Q: A tryptophan in a short helix marks one end of this site on Stage 0 sporulation protein M, from Bacillaceae. The target sequence is: MWKEFLSSIGIGSVKVDTVLEKGQFTIGEVIEGKVVITGGKVPISIQSIMLQLVYQLEEVRDDSDFSSHEKEMDRLLMNIDREILPGETQNFPFEITLRKNHPVTEDNKQTFLRTTVIIPQSVDATDQDEIIIKG

The starting design, a 71-residue minibinder, is: NLEELYEEAAYLLDQNEDMTETEFQQAMAALREYALSQGYSESEFGYVYRRLRRRQQRRRREYKARRMQQQ

Co-folded model of the target and the binder:
């Protein structure tokens, strides 16, 4: 039941792969990349692409409690209004400037670029990239 | 037990090297429903979830690294 679902998840679905120029960036630098979208088994309409810079802080409390805190540091919304045909690949270039106050990456402080492809009347397709922020 | 739940889920998810974040969250919703039905607490599932999420992040990072080498 649940094992069968996990075994087949994603078959024939739209795939999103966000491609970055590099994996490490300095505060204030421009992050350049492209969102690569590959169609699944049916045509889909893409309304927009949302890119979010997300900061995650992981904390371990003294009594062995564990917590993970997440904050959106920035976002970019791209209005696309495009149809993607089965098997078709389309690329959407983007740029996001790192704010000077973005936390530098440490063991418990991670940054992700989260991509959401917004598909009307369907499940959105997402990708996530870990990036390293240097001061 | 929780370790077996983690191991079985990890094995099944490993078969999908290009799993999207949406697909991963759908898998976690299904796994959560199962875990709760078996009497595990939300906190117990949370522990398994965090391990699977880190594994997914690692898997995705490796996939992207391999793609770059093919250019």
């Amino acid at each position: 039941m649940w094992k069968e679902f996990l075994s087949s998840i994603g078959i024939g679905s739209v795939k999103v792969d966000t491609v970055l120029e590099k994996g490490q960036f300095t505060i204030g630098e421009v992050i350049e990349g492209k969102v690569v979208i590959t169609g699944g088994k049916v045509p889909i309409s893409i309304q927009s692409i949302m890119l979010q810079l997300v900061y995650q802080l992981e904390e371990v409390r003294d009594d062995s409690d564990f917590s993970s805190h997440e904050k959106e540091m920035d976002r970019l919304l791209m209005n696309i209004d495009r149809e993607i045909l089965p098997g078709e690949t389309q690329n959407f270039p983007f740029e996001i400037t790192l704010r000077k106050n973005h936390p530098v990456t440490e063991d418990n402080k991670q940054t992700f670029l989260r991509t959401t492809v917004i598909i009307p009347q369907s499940v959105d397709a997402t990708d996530q990239d870990e990036i390293i922020i240097k001061g | 037990n929780l370790e077996e739940l983690y191991e079985e889920a990890a094995y099944l998810l490993d078969q999908n090297e290009d799993m999207t974040e949406t697909e991963f969250q759908q898998a976690m919703a299904a796994l959560r429903e199962y875990a709760l039905s078996q009497g595990y607490s939300e906190s117990e599932f949370g522990y398994v979830y965090r391990r699977l999420r880190r594994r997914q992040q690692r898997r995705r990072r490796e996939y992207k690294a391999r793609r770059m080498q093919q250019q």

How do they meet?

A: Binder helices 1 and 2 gather around that tryptophan, target W2, and its neighbours F5 and L6. The start of helix 2 meets a target strand at T126, and helix 3 lies across strands rich in acidic residues. All structures and binding effects here come from computation, not measurement.

Q: The first trial is E21D. Binder E21, opening helix 2, touches target T126 and hydrogen-bonds to it through the backbone. Does the edit bring stronger predicted binding?

A: No, it about matches the starting design, which stays. The shorter D21 only grazes target T126 and D127, so glutamate's extra reach seems dispensable.

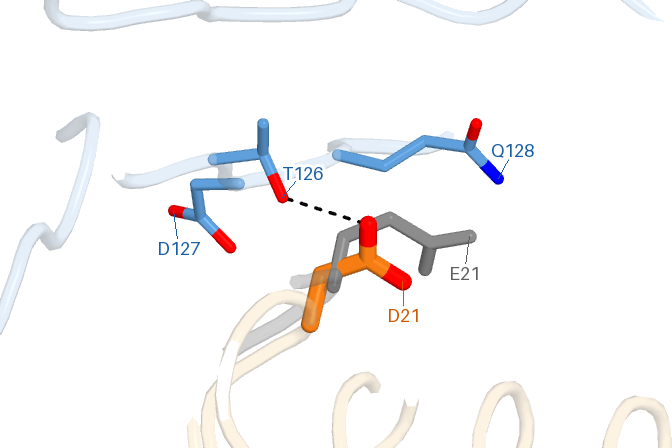
E21D beside target T126, D127 and Q128, with the old side chain gray, the new one orange and target residues blue. Each close-up shows one of several predicted models, with close polar atoms joined by dashes; the text goes by what most predictions agree on, which may be fewer bonds.

Q: Next, E21D comes with T20I and R53F. Binder T20, in a loop, rests on target K15; binder R53, in helix 3, hydrogen-bonds to target Q56 near target R114. Would the binder hold on more firmly?

A: Yes, more firmly in the prediction, and all three edits enter the best design so far. I20 meets target A125, D21 keeps a backbone bond with target T126, and F53 brushes target Q128. Better nonpolar packing or relief from repulsion by target R114 may be responsible; neither is isolated.

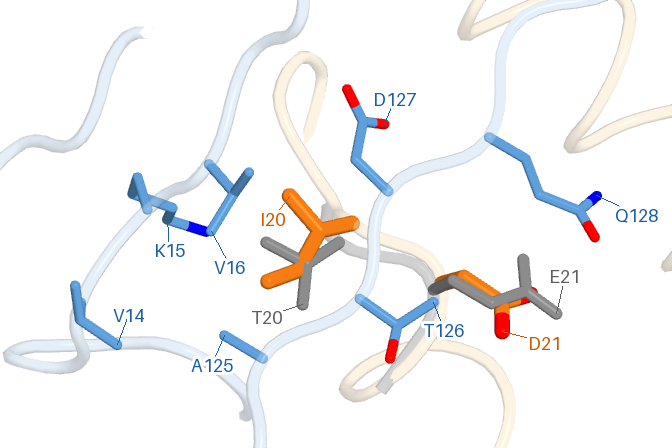
T20I and E21D with target K15, V16, A125 and T126.

Q: With I20D and F53R replacing those side chains at target A125 and Q128, does the variant bind more tightly?

A: No, it is predicted to bind far less tightly, with no reliable bound arrangement. The starting design accommodates R53, so suspicion falls on D20, a charge where isoleucine makes nonpolar contact.

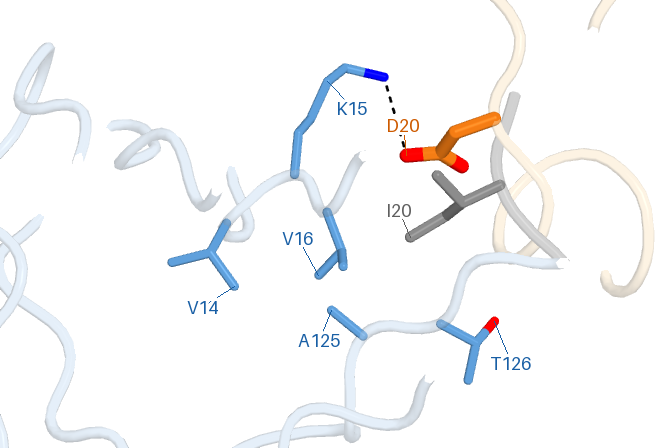
I20D near target K15, V16 and A125.

Q: In helix 3, binder R60 bonds to the target's V16 backbone and forms salt bridges with its D17 and D127; binder R67 also pairs with target D17. Do R60I and R67W disrupt association?

A: Yes, modelled association is severely disrupted, and the binder has no clear placement. Removing two positive charges from this acidic patch is the likely cause, though their shares are unknown.

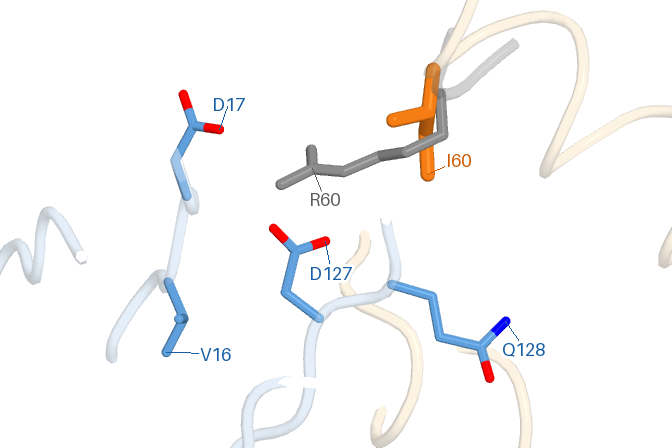
R60I, laid onto the earlier design's pose, with target V16, D17 and D127.

Q: Binder A30 in helix 2 touches target F5, and binder R61 in helix 3 pairs with target E130. Is binding better with A30K and R61M?

A: No, it is predicted to be far worse, without a dependable pose. Lysine may crowd target F5, and methionine cannot form a salt bridge; either could matter.

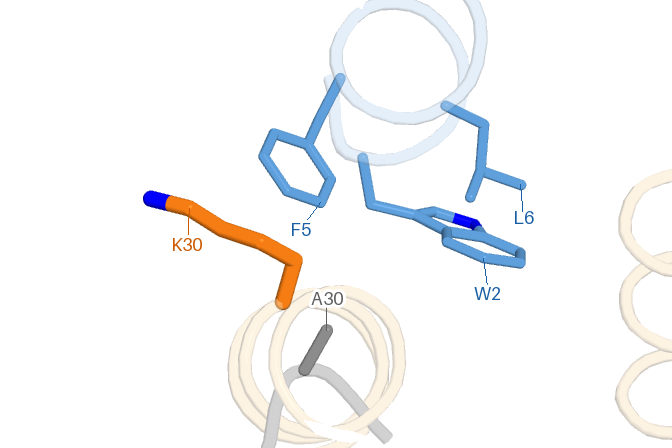
A30K beside target W2, F5 and L6.

Q: In the binder's loop, N16 hydrogen-bonds to the backbone of target I9, and I20 sits against target A125. Do N16R and I20V strengthen binding?

A: No, computed binding weakens. R16 bonds to the backbone of target S7 and I9 but approaches the positive target K15, while V20 touches that lysine instead of A125. Repulsion or poorer packing could explain it, and binder K64 also loses its salt bridge with target D17.

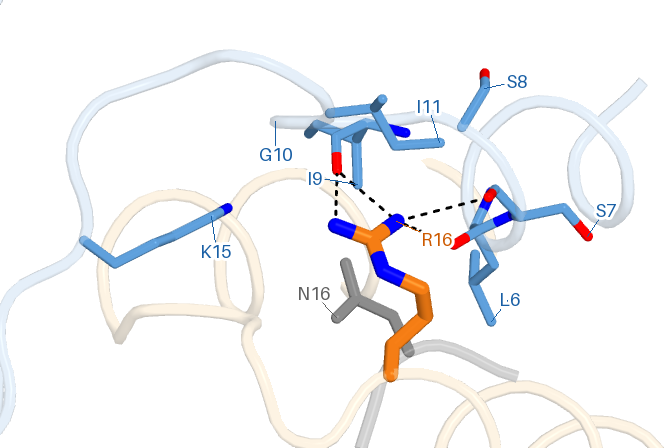
N16R with target S7, I9 and K15.

Q: With A30G alone, removing the methyl group against target F5, would the hold be firmer?

A: No, the predicted hold is about as firm as before, and alanine stays. G30 hardly reaches target F5, and binder Q26 loses contact with that ring, suggesting these contacts contribute little.

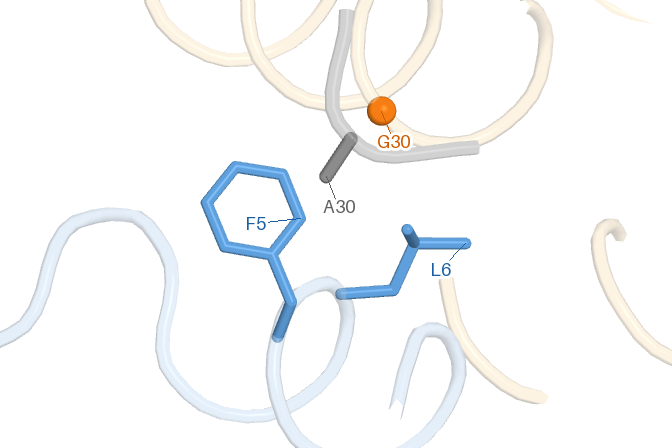
A30G beside target F5 and L6.

Q: Binder A9, in helix 1, lies against target W2. Does a variant with A9G and R61M, which again replaces the partner of target E130, bind more tightly?

A: No, far less tightly by prediction, and no convincing complex emerges. Glycine may loosen the helix and its packing. R61M is common to two large losses, which is suggestive, but neither trial isolates it.

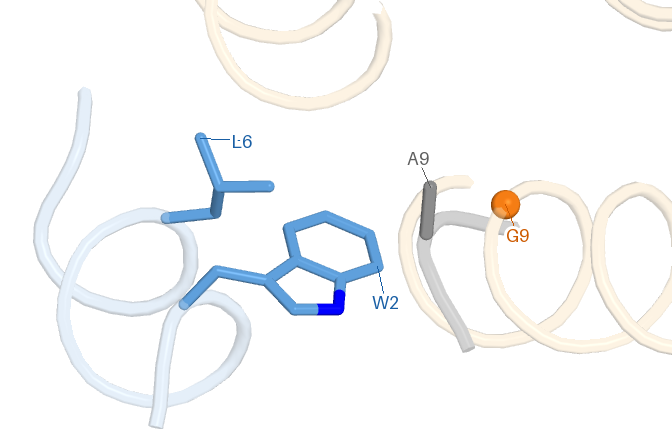
A9G beside target W2 and L6.

Q: In helix 3, binder Y47 has no steady partner and Q57 only skims target F112. Do Y47R and Q57I disrupt association?

A: No, predicted association is promoted, and both edits join the best design so far. I57 nestles against target F112 and Q128, while R47 has no lasting contact. Nonpolar packing on the ring is a plausible reason, although R47 may contribute. Hydrogen bonds also appear from binder D21 to target Q128 and from binder S43 to target D65.

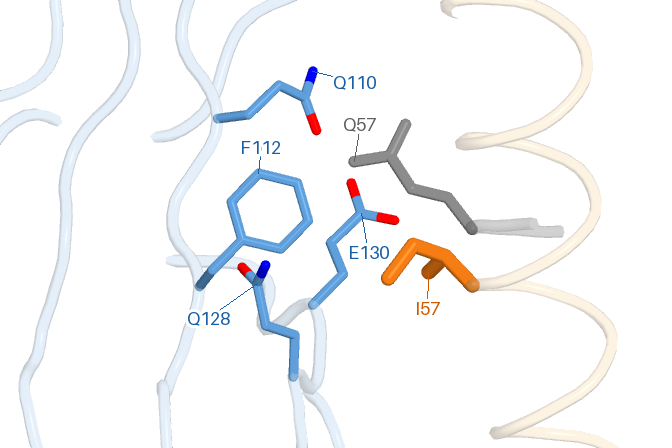
Q57I with target F112, Q128 and E130.

Q: Binder A9 and helix 2's Y34 both touch target W2, while binder N16 now just brushes target I9. Is binding better with A9F, N16A and Y34H?

A: No, it is computed to be worse. F9 reaches target W2 and L6, H34 still meets target W2, and A16 has no steady partner. Binder L13 and A27 lose contact with target L6, so the bulky phenylalanine may displace its neighbours, though the other edits could share the blame.

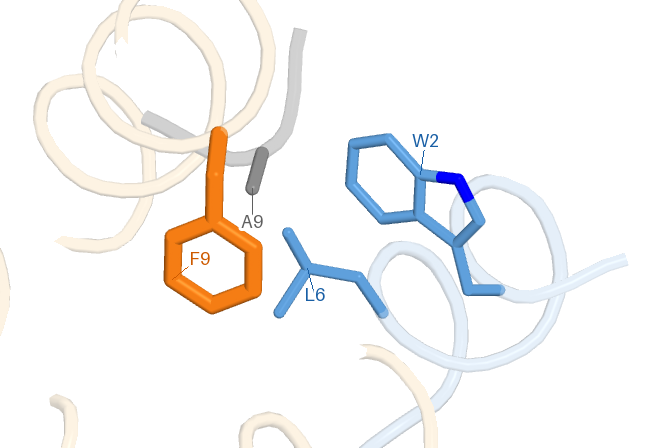
A9F beside target W2 and L6.

Q: Binder L5, in helix 1, also leans on target W2. Would L5V give a firmer hold?

A: No, the modelled hold is about the same, so leucine remains. The shorter valine scarcely reaches the tryptophan, so this contact may be peripheral, or a new salt bridge between binder R50 and target E58 may compensate.

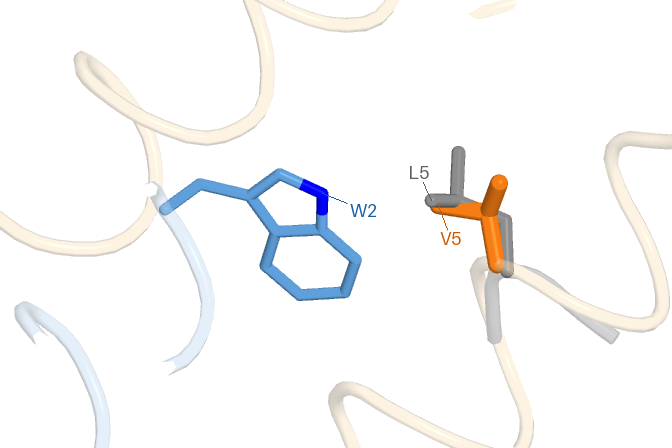
L5V beside target W2.

Q: A30S and R61E change the residues facing target F5 and E130. Does this variant bind more tightly?

A: No, it is expected to bind far less tightly. S30 still touches target F5, but E61 has no stable contact. Swapping a salt bridge for a negative charge near target E130 seems the likelier cause, without excluding the serine.

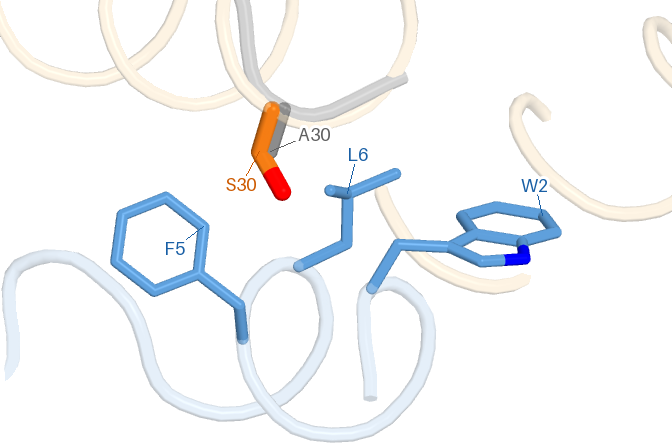
A30S with target W2, F5 and L6.

Q: Binder R50, in helix 3, lies against target F66. Does R50W disrupt association?

A: Yes, predicted association weakens. W50 touches target F66 and S68, while binder D18 stops packing against target K15. These contacts do not clearly explain the loss; arginine's charge may better suit a region containing target E58 and D65.

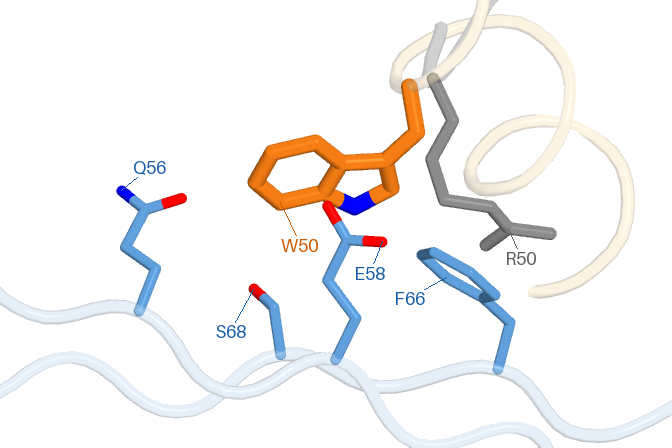
R50W with target E58, F66 and S68.

Q: Is binding better with N16Y and I57R, given binder N16's slight contact with target I9 and binder I57's packing against target F112 and Q128?

A: No, far worse in the prediction. Y16 touches target L6 and bonds to its backbone; R57 keeps target F112 and gains salt bridges with target E58 and E130. However, binder L5 and L13 lose target W2 and L6 respectively. The new polar contacts may not repay the disturbed nonpolar packing.

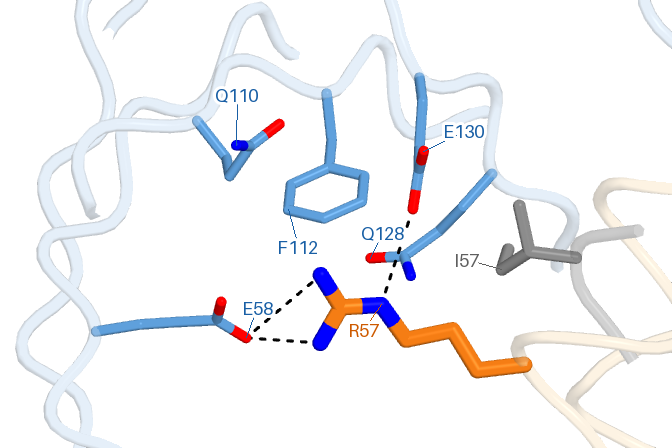
I57R with target E58, F112 and E130.

Q: Binder Y34 touches target W2, and binder R50 touches target F66. Helix 3's K64 bonds to the target's T18 backbone and pairs with its D127 and D129. Do Y34F, R50H and K64M improve binding?

A: No, computed binding is far worse, and no trustworthy pose results. Methionine can make neither lysine's salt bridges nor its hydrogen bond, a likely cost, but three edits share this result.

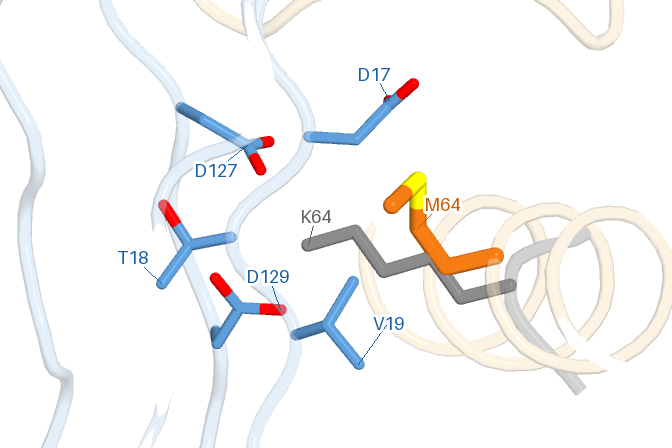
K64M, laid onto the earlier design's pose, with target T18, D127 and D129.

Q: Binder T22, early in helix 2, hydrogen-bonds to the backbone of target D124 and T126. Does T22S bring stronger binding?

A: Yes, stronger binding is predicted, making this the best design so far. S22 fits against target A125 and T126 and hydrogen-bonds with the latter, as does the side chain of binder D21. Dropping threonine's methyl while keeping its hydroxyl probably lets the helix settle closer to the strand.

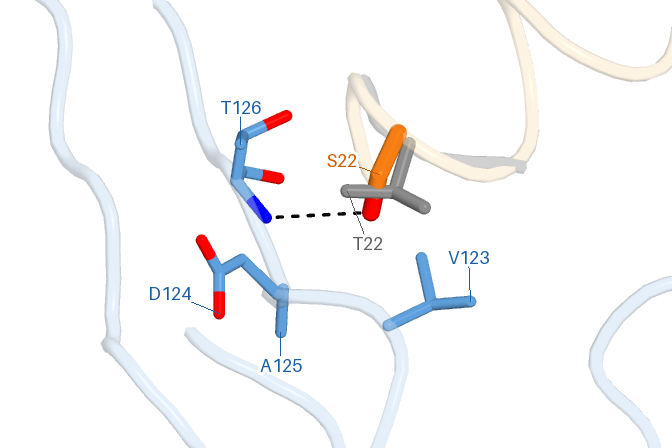
T22S with target D124, A125 and T126.

Q: Binder I20 now touches target K15, V16 and A125, and binder K64 still pairs with target D127 and D129. Would I20Y and K64N make the hold firmer?

A: No, the predicted hold is far weaker, with no well-defined complex. Tyrosine may be too large for isoleucine's niche, and asparagine lacks lysine's reach and charge.

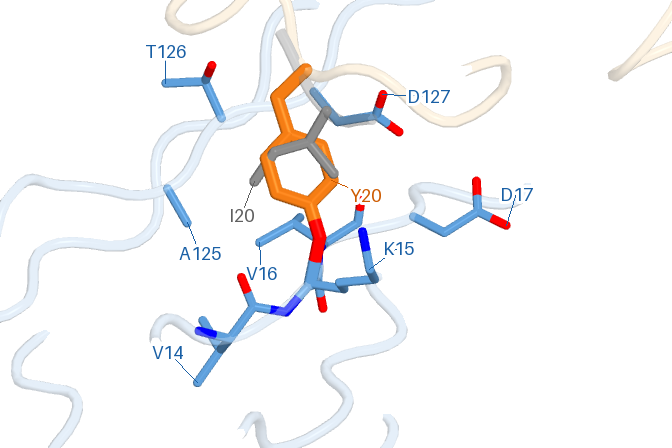
I20Y with target K15, V16 and A125.

Q: Which design is best overall?

A: The one carrying T20I, E21D, T22S, Y47R, R53F and Q57I, which has a confidently modelled interface and is predicted to bind far better than the start: NLEELYEEAAYLLDQNEDMIDSEFQQAMAALREYALSQGYSESEFGRVYRRLFRRQIRRRREYKARRMQQQ

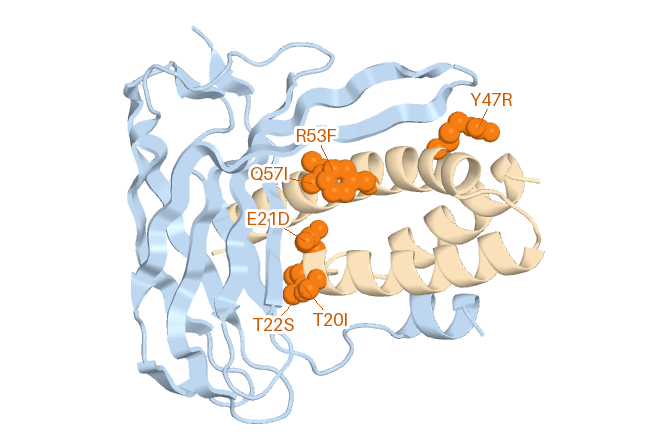
The whole final complex, with the target pale blue, the binder pale orange and side chains that differ from the start as orange spheres.

Q: What does this target want from a binder?

A: Around target W2, F5 and L6, the predictions favor keeping the nonpolar cradle that includes binder A9, L12, L13, A27, L31 and Y34. Trimming binder positions 5 or 30 is tolerated, whereas variants that shrink or enlarge position 9, alongside other edits, fare worse.

At target A125 and T126, they favor binder isoleucine at 20 and a small hydroxyl side chain, serine, at 22, with either acidic residue tolerated at 21. Beside target F112 and Q128, they favor nonpolar binder residues, phenylalanine at 53 and isoleucine at 57.

Elsewhere on helix 3 they favor positive charge: binder R60, K64 and R67 facing target D17, D127 and D129, and binder R50 beside target F66. Binder R61 also looks worth keeping, although its salt bridge is absent from the final model. Apart from R50, the evidence for these charges comes from combined edits. With that caution, the predictions argue against removing or reversing them, putting charge or a large ring at position 20, and adding bulk that displaces the packing around target W2 and L6.